# Side-chain swaps in a minibinder against a polyhydroxyalkanoic acid system protein

The target is a polyhydroxyalkanoic acid system protein from unclassified Acidobacteriota, possibly a single domain of it.

Target sequence: MSDLVFEIPTARPLPELRAALEEAMARHLPGGLFVRRWQEDVLHLSGPGAVGTVHLADGKLIGRAELSLPASMMRGLIEEKVAAALRQAAG

Starting binder sequence: MDLTLAEKYEQYRFAKRMKKIAEEEGDASDELRRQAREAYEVMKRRLKRALRKNGESEKDFPEYFAD

Here is the predicted structure of the unmutated complex.
């Protein structure tokens, strides 16, 4: 079961979203906080105590994350920053 | 699984950076700042404890604890 779930509407097609997600993630979650890797049109995010994915489905950016220590102690901050990045990318 | 010293350092660095982000963002709520500071202090204490078990101290690793 995911600790965090995001659904952000977007009209952008996937090629635009790939670039926009990279820019937004670098802005809101800077300095290598999370390693980003694309695999089959899914963005995978990983960091100490955090793993997650972002993908496009049904006109929405869908984000999911599982948290453990230390990230779980900062769930609210992580949720706010990821949501801000997804909203920025979505346009 | 048991965390290595390097893994405890990485977790401390992550918490430290999240704390700085919460402090530098003007609109982060007081509750989120408090949570980030608490996480930072917990990870810092854990790292310090691990160093002491190895016969070391934070003075031997100033780069780990510089702000």
């Amino acid at each position: 079961m995911s600790d965090l779930v995001f659904e952000i509407p977007t009209a952008r097609p996937l090629p635009e979203l790939r670039a926009a997600l990279e820019e937004a993630m670098a802005r809101h979650l800077p300095g290598g906080l999370f390693v980003r890797r694309w695999q089959e049109d899914v963005l995978h995010l990983s960091g100490p105590g955090a793993v997650g994915t972002v993908h496009l489905a049904d006109g929405k950016l869908i984000g999911r994350a599982e948290l453990s220590l230390p990230a779980s102690m900062m769930r609210g901050l992580i949720e706010e920053k990821v949501a801000a990045a997804l909203r920025q990318a979505a346009g | 699984m048991d965390l290595t010293l390097a893994e405890k350092y990485e977790q401390y660095r992550f918490a430290k950076r999240m704390k700085k982000i919460a402090e530098e963002e003007g609109d982060a709520s007081d509750e989120l700042r408090r949570q980030a500071r608490e996480a930072y202090e917990v990870m810092k204490r854990r790292l310090k404890r691990a160093l002491r078990k190895n016969g070391e101290s934070e003075k031997d690793f100033p780069e780990y604890f510089a702000d």

Nothing here was measured: all structures and effects on binding are model predictions.

## The binder's first helix and connecting loop

The first mutant carries E10L, F14W and R17Y in the binder's first helix. Glu10 grazes target Pro48, Arg17 rests on target Leu33, and Phe14 sits among the target's Leu33, Phe34, Pro48, Pro70, Ala71 and Met74. The mutant shows a loss of predicted affinity, and the starting sequence remains the working design. No reliable pose emerges; two bulky rings beside target Leu33 may be hard to accommodate.

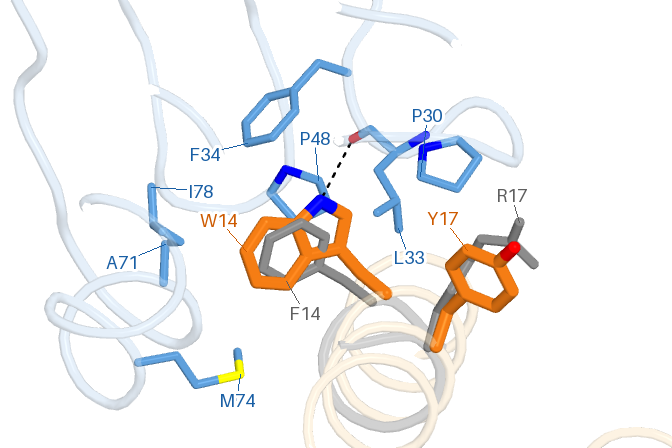
F14W and R17Y near target Leu33, Phe34 and Met74, with old side chains gray, new ones orange and target residues blue. Dashes in these pictures mark polar contacts in a single prediction; the discussion ignores those that don't recur across predictions.

The next mutant combines A28V in the binder's loop with Q35A and L51I in its second helix. Gln35 brushes target Met73, Met74 and Gly76, while Ala28 and Leu51 make no lasting contact. Next to the working design, it is predicted to bind better, and all three swaps are kept. Val28 now meets target Leu77, which binder Ala22 leaves, and binder Ala36 settles against target Met74. Ile51 stays clear of the interface. Closer nonpolar packing plausibly helps, though no swap is isolated.

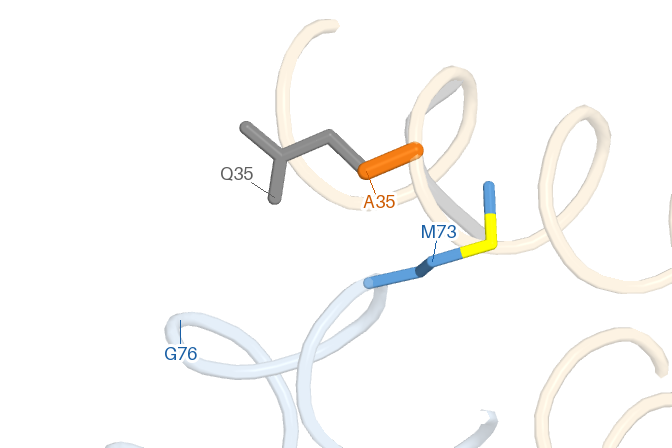
Q35A beside target Met73 and Gly76.

E10Q, F14Y and V28I alter the binder's light contact with target Pro48, its ring in the hydrophobic pocket, and its new contact with target Leu77. These swaps are expected to weaken binding greatly and are dropped. The complex cannot be placed with confidence. Tyrosine's hydroxyl may lack a partner in such nonpolar surroundings.

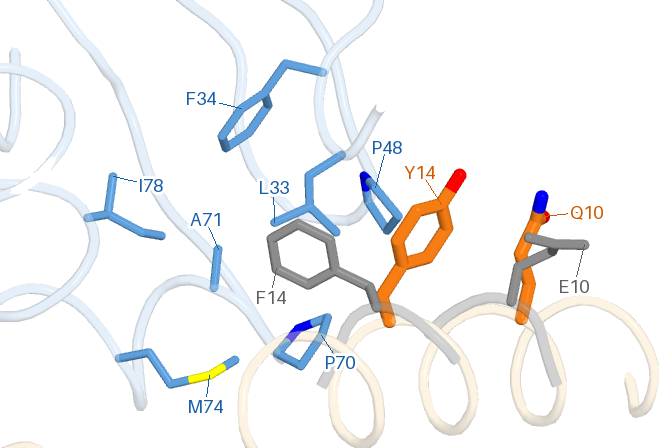
F14Y and E10Q with target Leu33, Phe34, Pro48 and Met74.

## Both helices around the target's Met73 and Met74

E10D accompanies E38A and A39V. Binder Glu10 skims target Pro48, Glu38 lies against target Met73, and Ala39 against both Met73 and Met74. The net result is much poorer predicted binding, so the working design stands. With no dependable pose, the cause is uncertain, but branched valine may not fit where alanine lets the helix approach closely.

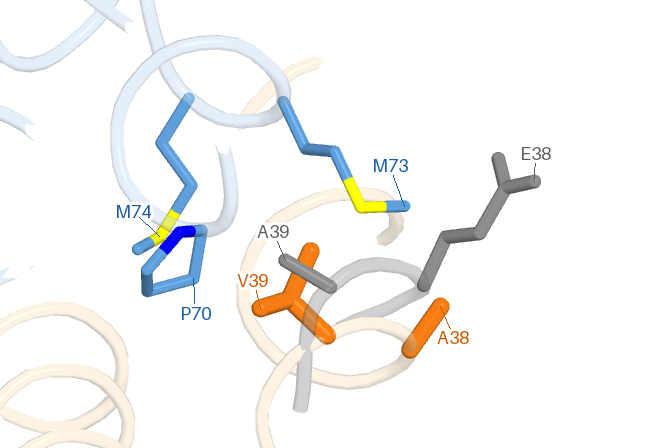
A39V and E38A facing target Pro70, Met73 and Met74.

F14L, E25D and A36Y replace the binder's pocket ring, the glutamate that forms a salt bridge with target Lys81, and the alanine on target Met74. The model flags this mutant as probably far looser than the working design, and it is discarded. Its placement is unresolved. Leucine may underfill the pocket, while tyrosine may crowd Met74.

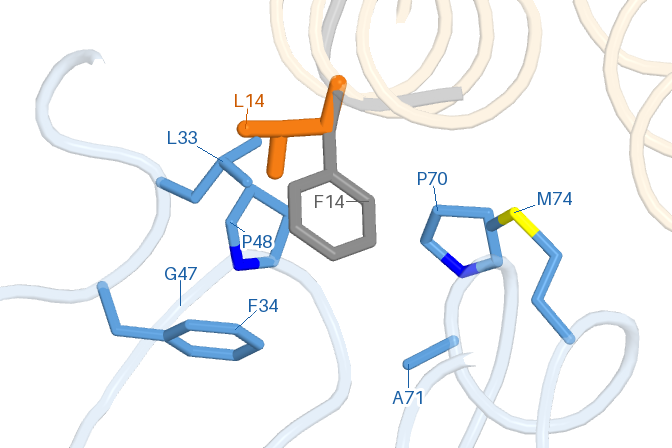
F14L among target Leu33, Phe34 and Met74, with the mutant laid onto the earlier design's pose.

F14M changes the binder's pocket residue, while E38L and V42W change two residues resting on target Met73. This mutant gives a large predicted affinity loss and is not kept. The binder shifts: Met14 retains only target Pro48 and Pro70, Leu38 hardly reaches Met73, and Trp42 touches Met73 and Leu69. Binder Gln11, Arg17 and Met18 lose target Pro70, Leu33 and Leu77, respectively. New contacts elsewhere apparently cannot compensate for a poorly filled pocket.

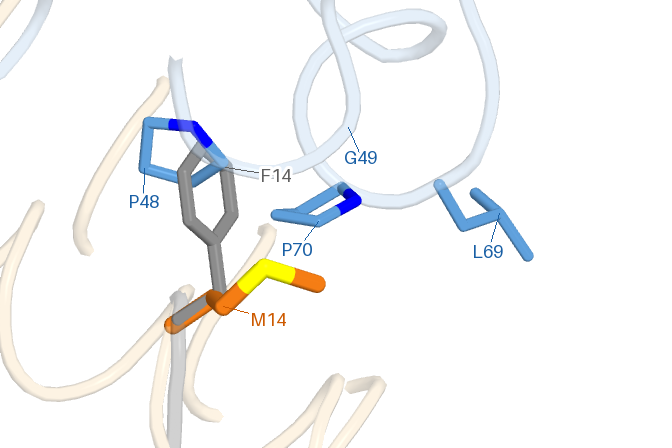
F14M near target Pro48, Leu69 and Pro70, with the old binder laid onto the new pose.

## The rim near the target's Leu33 and Glu80

R17S, D27E and E38R act on binder Arg17, which leans on target Leu33, Asp27, which lies near the like-charged target Glu80, and Glu38, on target Met73. Compared with the working design, the mutant is predicted to bind about equally well, and it is not adopted. Ser17 still touches Leu33, Glu27 and Arg38 only graze their neighbors, and binder Ile21 gains target Lys81. A long side chain seems unnecessary at position 17.

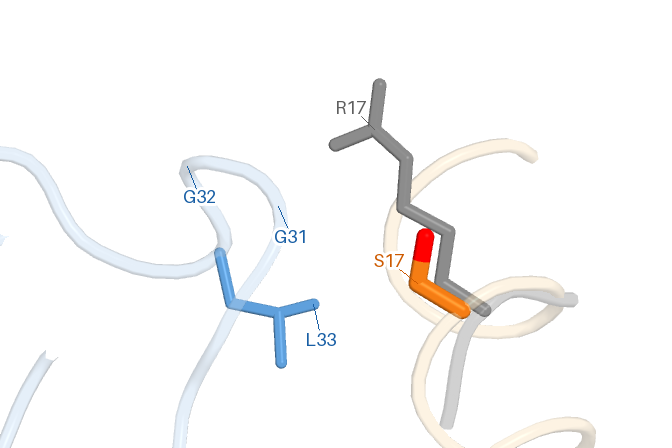
R17S beside target Gly31, Gly32 and Leu33.

R17T and D27S revisit the binder residues next to target Leu33 and Glu80, joined by L32K, whose leucine contacts target Gly76 and Glu80. The expectation is that the swaps strengthen binding, and this mutant becomes the working design. Lys32 lies along Gly76 and Leu77 and forms a salt bridge with Glu80, which Ser27 only brushes. Thr17 keeps Leu33, and binder Phe14 gains target Ile78. Trading a nearby negative charge for a complementary positive one is the likely benefit.

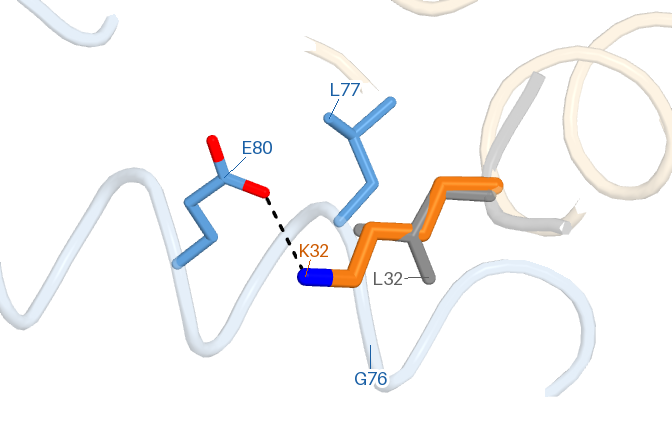
L32K with target Gly76, Leu77 and Glu80.

## The hydrophobic center and its neighbors

E10V, F14Y and M18Y all fall in the binder's first helix. Glu10 grazes target Pro48, Phe14 fills the pocket, and Met18 spans target Leu33, Met74 and Leu77. Overall, predicted binding is much poorer, and the swaps are rejected. No convincing pose is found. Two tyrosines would add bulk and polar groups to a surface that seems to suit neither.

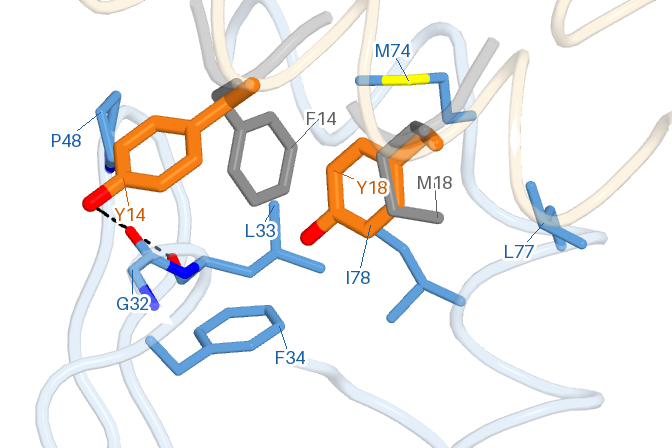
F14Y and M18Y near target Leu33, Phe34, Met74 and Leu77.

E25K reverses the binder charge paired with target Lys81, while A36V and A39L enlarge the alanines against target Met74 and, for Ala39, Met73. The prediction marks this mutant as probably much looser, so the working design is retained. The pose is undetermined; charge repulsion and crowding are both plausible causes.

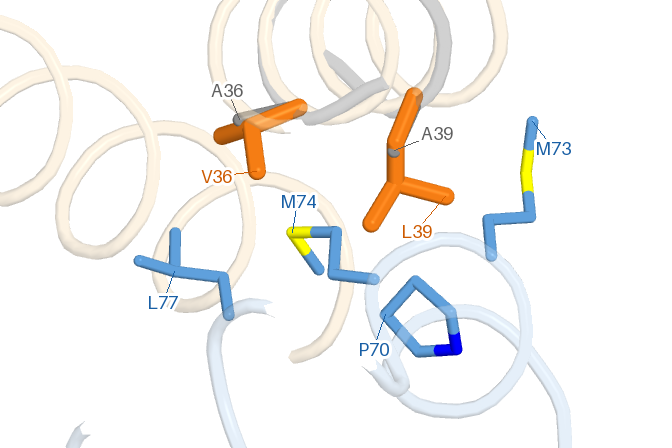
A39L and A36V by target Met73, Met74 and Leu77, with the mutant laid onto the earlier design's pose.

F14M, V28I and A39L change the binder's contacts with the pocket, target Leu77 and the target's methionine pair, respectively. Predicted affinity falls steeply, and the mutant is set aside. The binder docks differently, with Met14 on target Pro30 and Leu77, Ile28 on Leu69 and Pro70, and Leu39 on Gly32 and Leu33. The original fit evidently depends on shape as well as hydrophobicity.

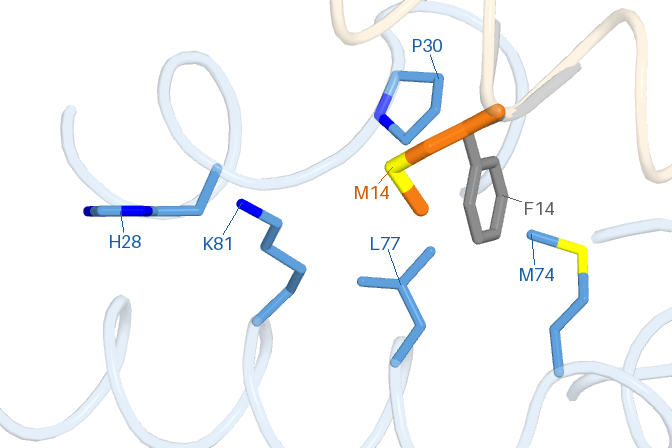
F14M near target Pro30, Leu77 and Lys81, with the old binder laid onto the new pose.

F14V shrinks the binder's pocket residue. I21S replaces an isoleucine touching target Pro30 and Lys81, and K32Q neutralizes the partner of target Glu80. Against the working design, the mutant is computed to bind far worse and is dropped. It has no trustworthy pose, perhaps because nonpolar surface and a salt bridge are removed together.

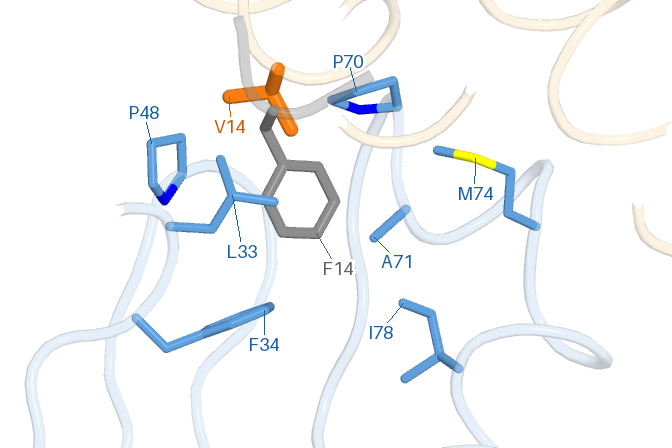
F14V among target Leu33, Phe34, Met74 and Ile78.

E10S, F14W and T17E alter the binder residues beside target Pro48, in the pocket and on target Leu33. The swaps are expected to weaken binding and are not carried forward. Yet Trp14 keeps phenylalanine's contacts and adds a hydrogen bond to the Leu33 backbone, while Ser10 and Glu17 keep their predecessors' neighbors. The contacts do not explain the loss.

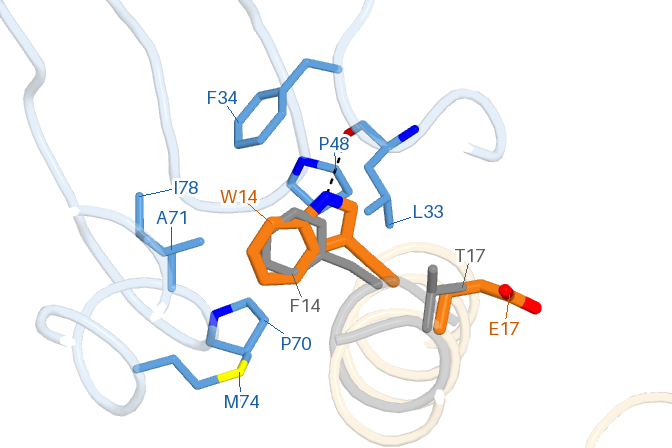
F14W and T17E with target Leu33, Phe34, Pro48 and Met74.

## The flanks and outer surface

V28K, K32R and V42Y replace binder Val28 on target Leu77, Lys32 paired with target Glu80, and Val42 on target Met73. The upshot is far poorer predicted binding, leaving the working design unchanged. Arg32 preserves the salt bridge and Tyr42 still meets Met73, but Lys28 abandons Leu77 and only skims Glu80. That lost hydrophobic contact is a likely contributor, although tyrosine's bulk may also matter.

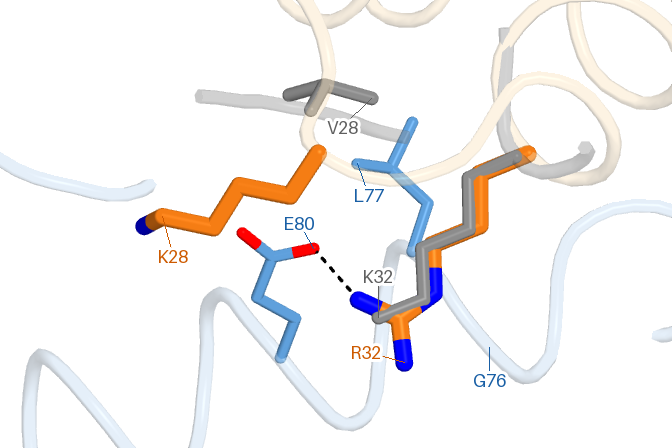
K32R and V28K beside target Gly76, Leu77 and Glu80.

E10P, Q11E and E38R come next. Binder Glu10 brushes target Pro48 and Glu38 lies on target Met73; Gln11 touches target Pro48 and Pro70 and hydrogen-bonds to the Leu69 backbone. The model rates the mutant as probably indistinguishable from the working design, which stays. Glu11 keeps only Pro70, binder Phe14 loses that proline, and Pro10 and Arg38 make glancing contacts. The hydrogen bond appears dispensable.

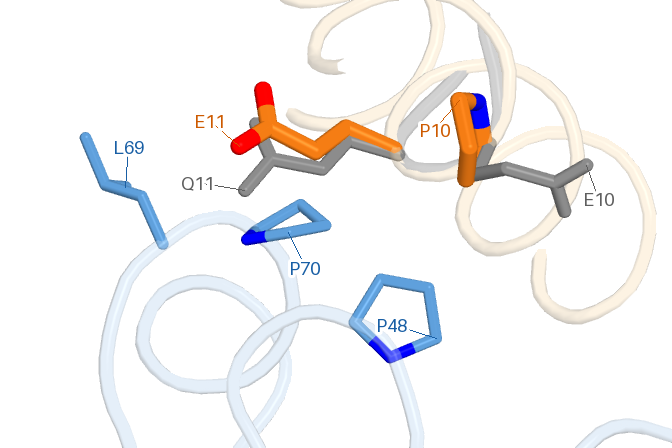
Q11E and E10P near target Pro48, Leu69 and Pro70.

A15L, S27D and A36V affect binder Ala15, which grazes target Pro70 and Met74, Ser27, at the edge of target Glu80, and Ala36, on Met74. The mutant suffers a large loss of predicted affinity and is discarded. No firm pose results. Larger side chains probably crowd Met74, and aspartate may restore repulsion with Glu80.

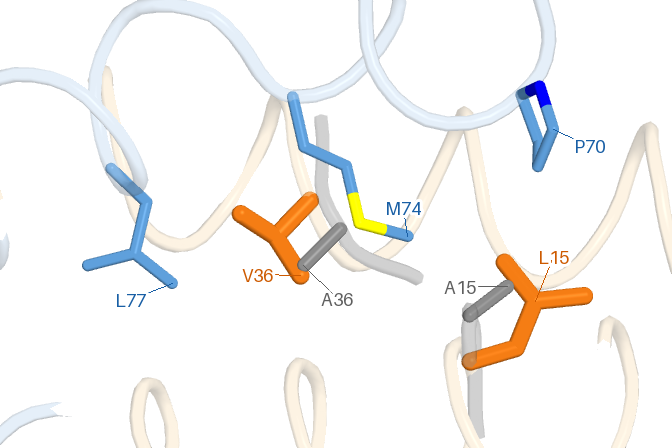
A36V and A15L facing target Pro70, Met74 and Leu77.

T4E, E10A and E25D change binder Thr4, away from the interface, Glu10, just reaching target Pro48, and Glu25, paired with target Lys81. Relative to the working design, this mutant is predicted to bind better and takes its place. Asp25 keeps the salt bridge but approaches the like-charged target Glu80, Ala10 still grazes Pro48, and Glu4 makes no steady contact. Binder Gln11 loses its hydrogen bond to target Leu69. These contacts leave the gain unexplained, though it suggests that E25D was not the main problem when combined with F14L and A36Y.

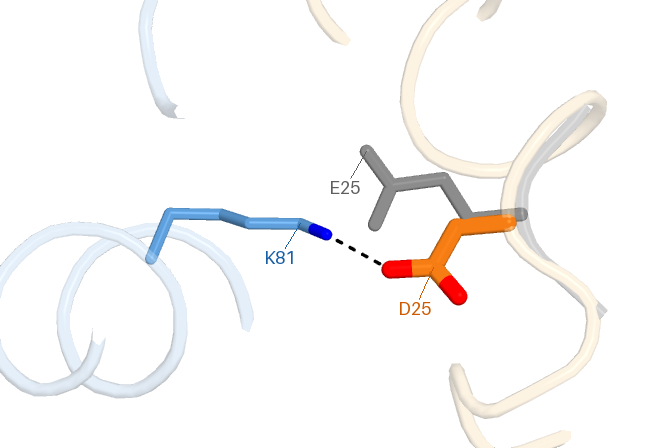
E25D beside target Lys81.

Y12F, K44R and R49A replace binder residues with no persistent target contact. They are expected to leave binding essentially unchanged and are not adopted. The new side chains also stay off the target, which probably accounts for the result.

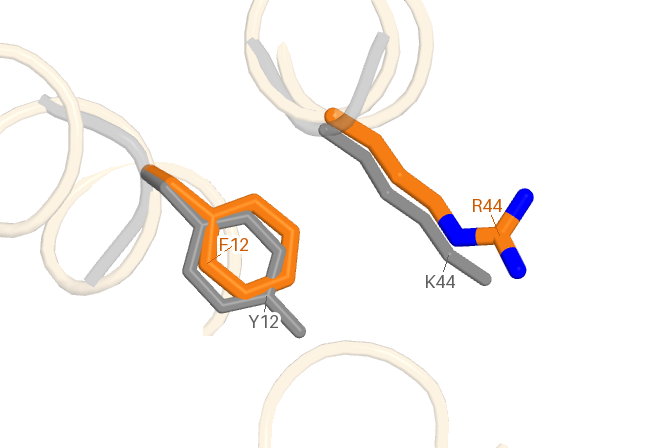
Y12F and K44R, with no target residue close enough to be drawn.

## What the predictions favor

The best design carries T4E, E10A, R17T, E25D, D27S, A28V, L32K, Q35A and L51I. It has a confidently modelled interface and is predicted to bind far better than the starting binder.

Best design sequence: MDLELAEKYAQYRFAKTMKKIAEEDGSVSDEKRRAAREAYEVMKRRLKRAIRKNGESEKDFPEYFAD

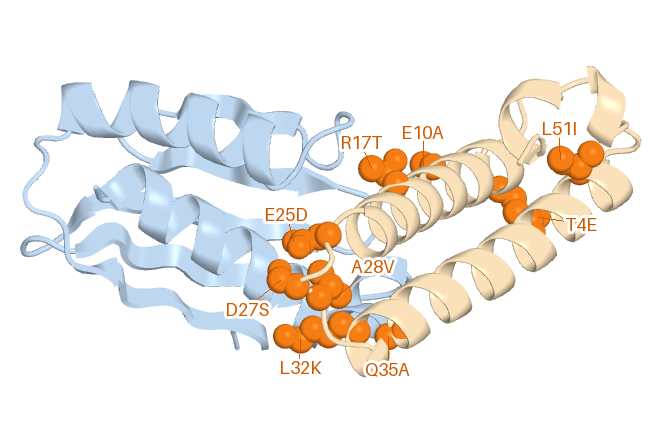
The whole final complex, with the target pale blue, the binder pale orange and side chains that differ from the start as orange spheres.

Because swaps were always combined, preferences at single positions are inferences. The predictions favor a closely fitted hydrophobic center, with binder Phe14 in the pocket lined by target Leu33, Phe34, Pro48, Pro70, Ala71, Met74 and Ile78. Every mutant replacing it, whether with tryptophan, tyrosine, leucine, methionine or valine, loses predicted affinity. Around it, binder Met18, Ile21, Val28, Val42 and Met43 supply nonpolar cover for target Pro30, Leu33, Pro70, Met73, Met74 and Leu77. Binder positions 36 and 39, and probably 15, are best left as alanine.

At the rim, the predictions favor complementary charges: lysine at binder position 32 for target Glu80, an acid at 25 for target Lys81, and a small neutral residue at 27. Binder positions 10, 11, 17 and 38 appear more tolerant. The changes to avoid are replacing Phe14, enlarging the alanines facing the target's methionines, exchanging Val28 for isoleucine or lysine, and placing aromatic bulk at binder positions 18 or 42.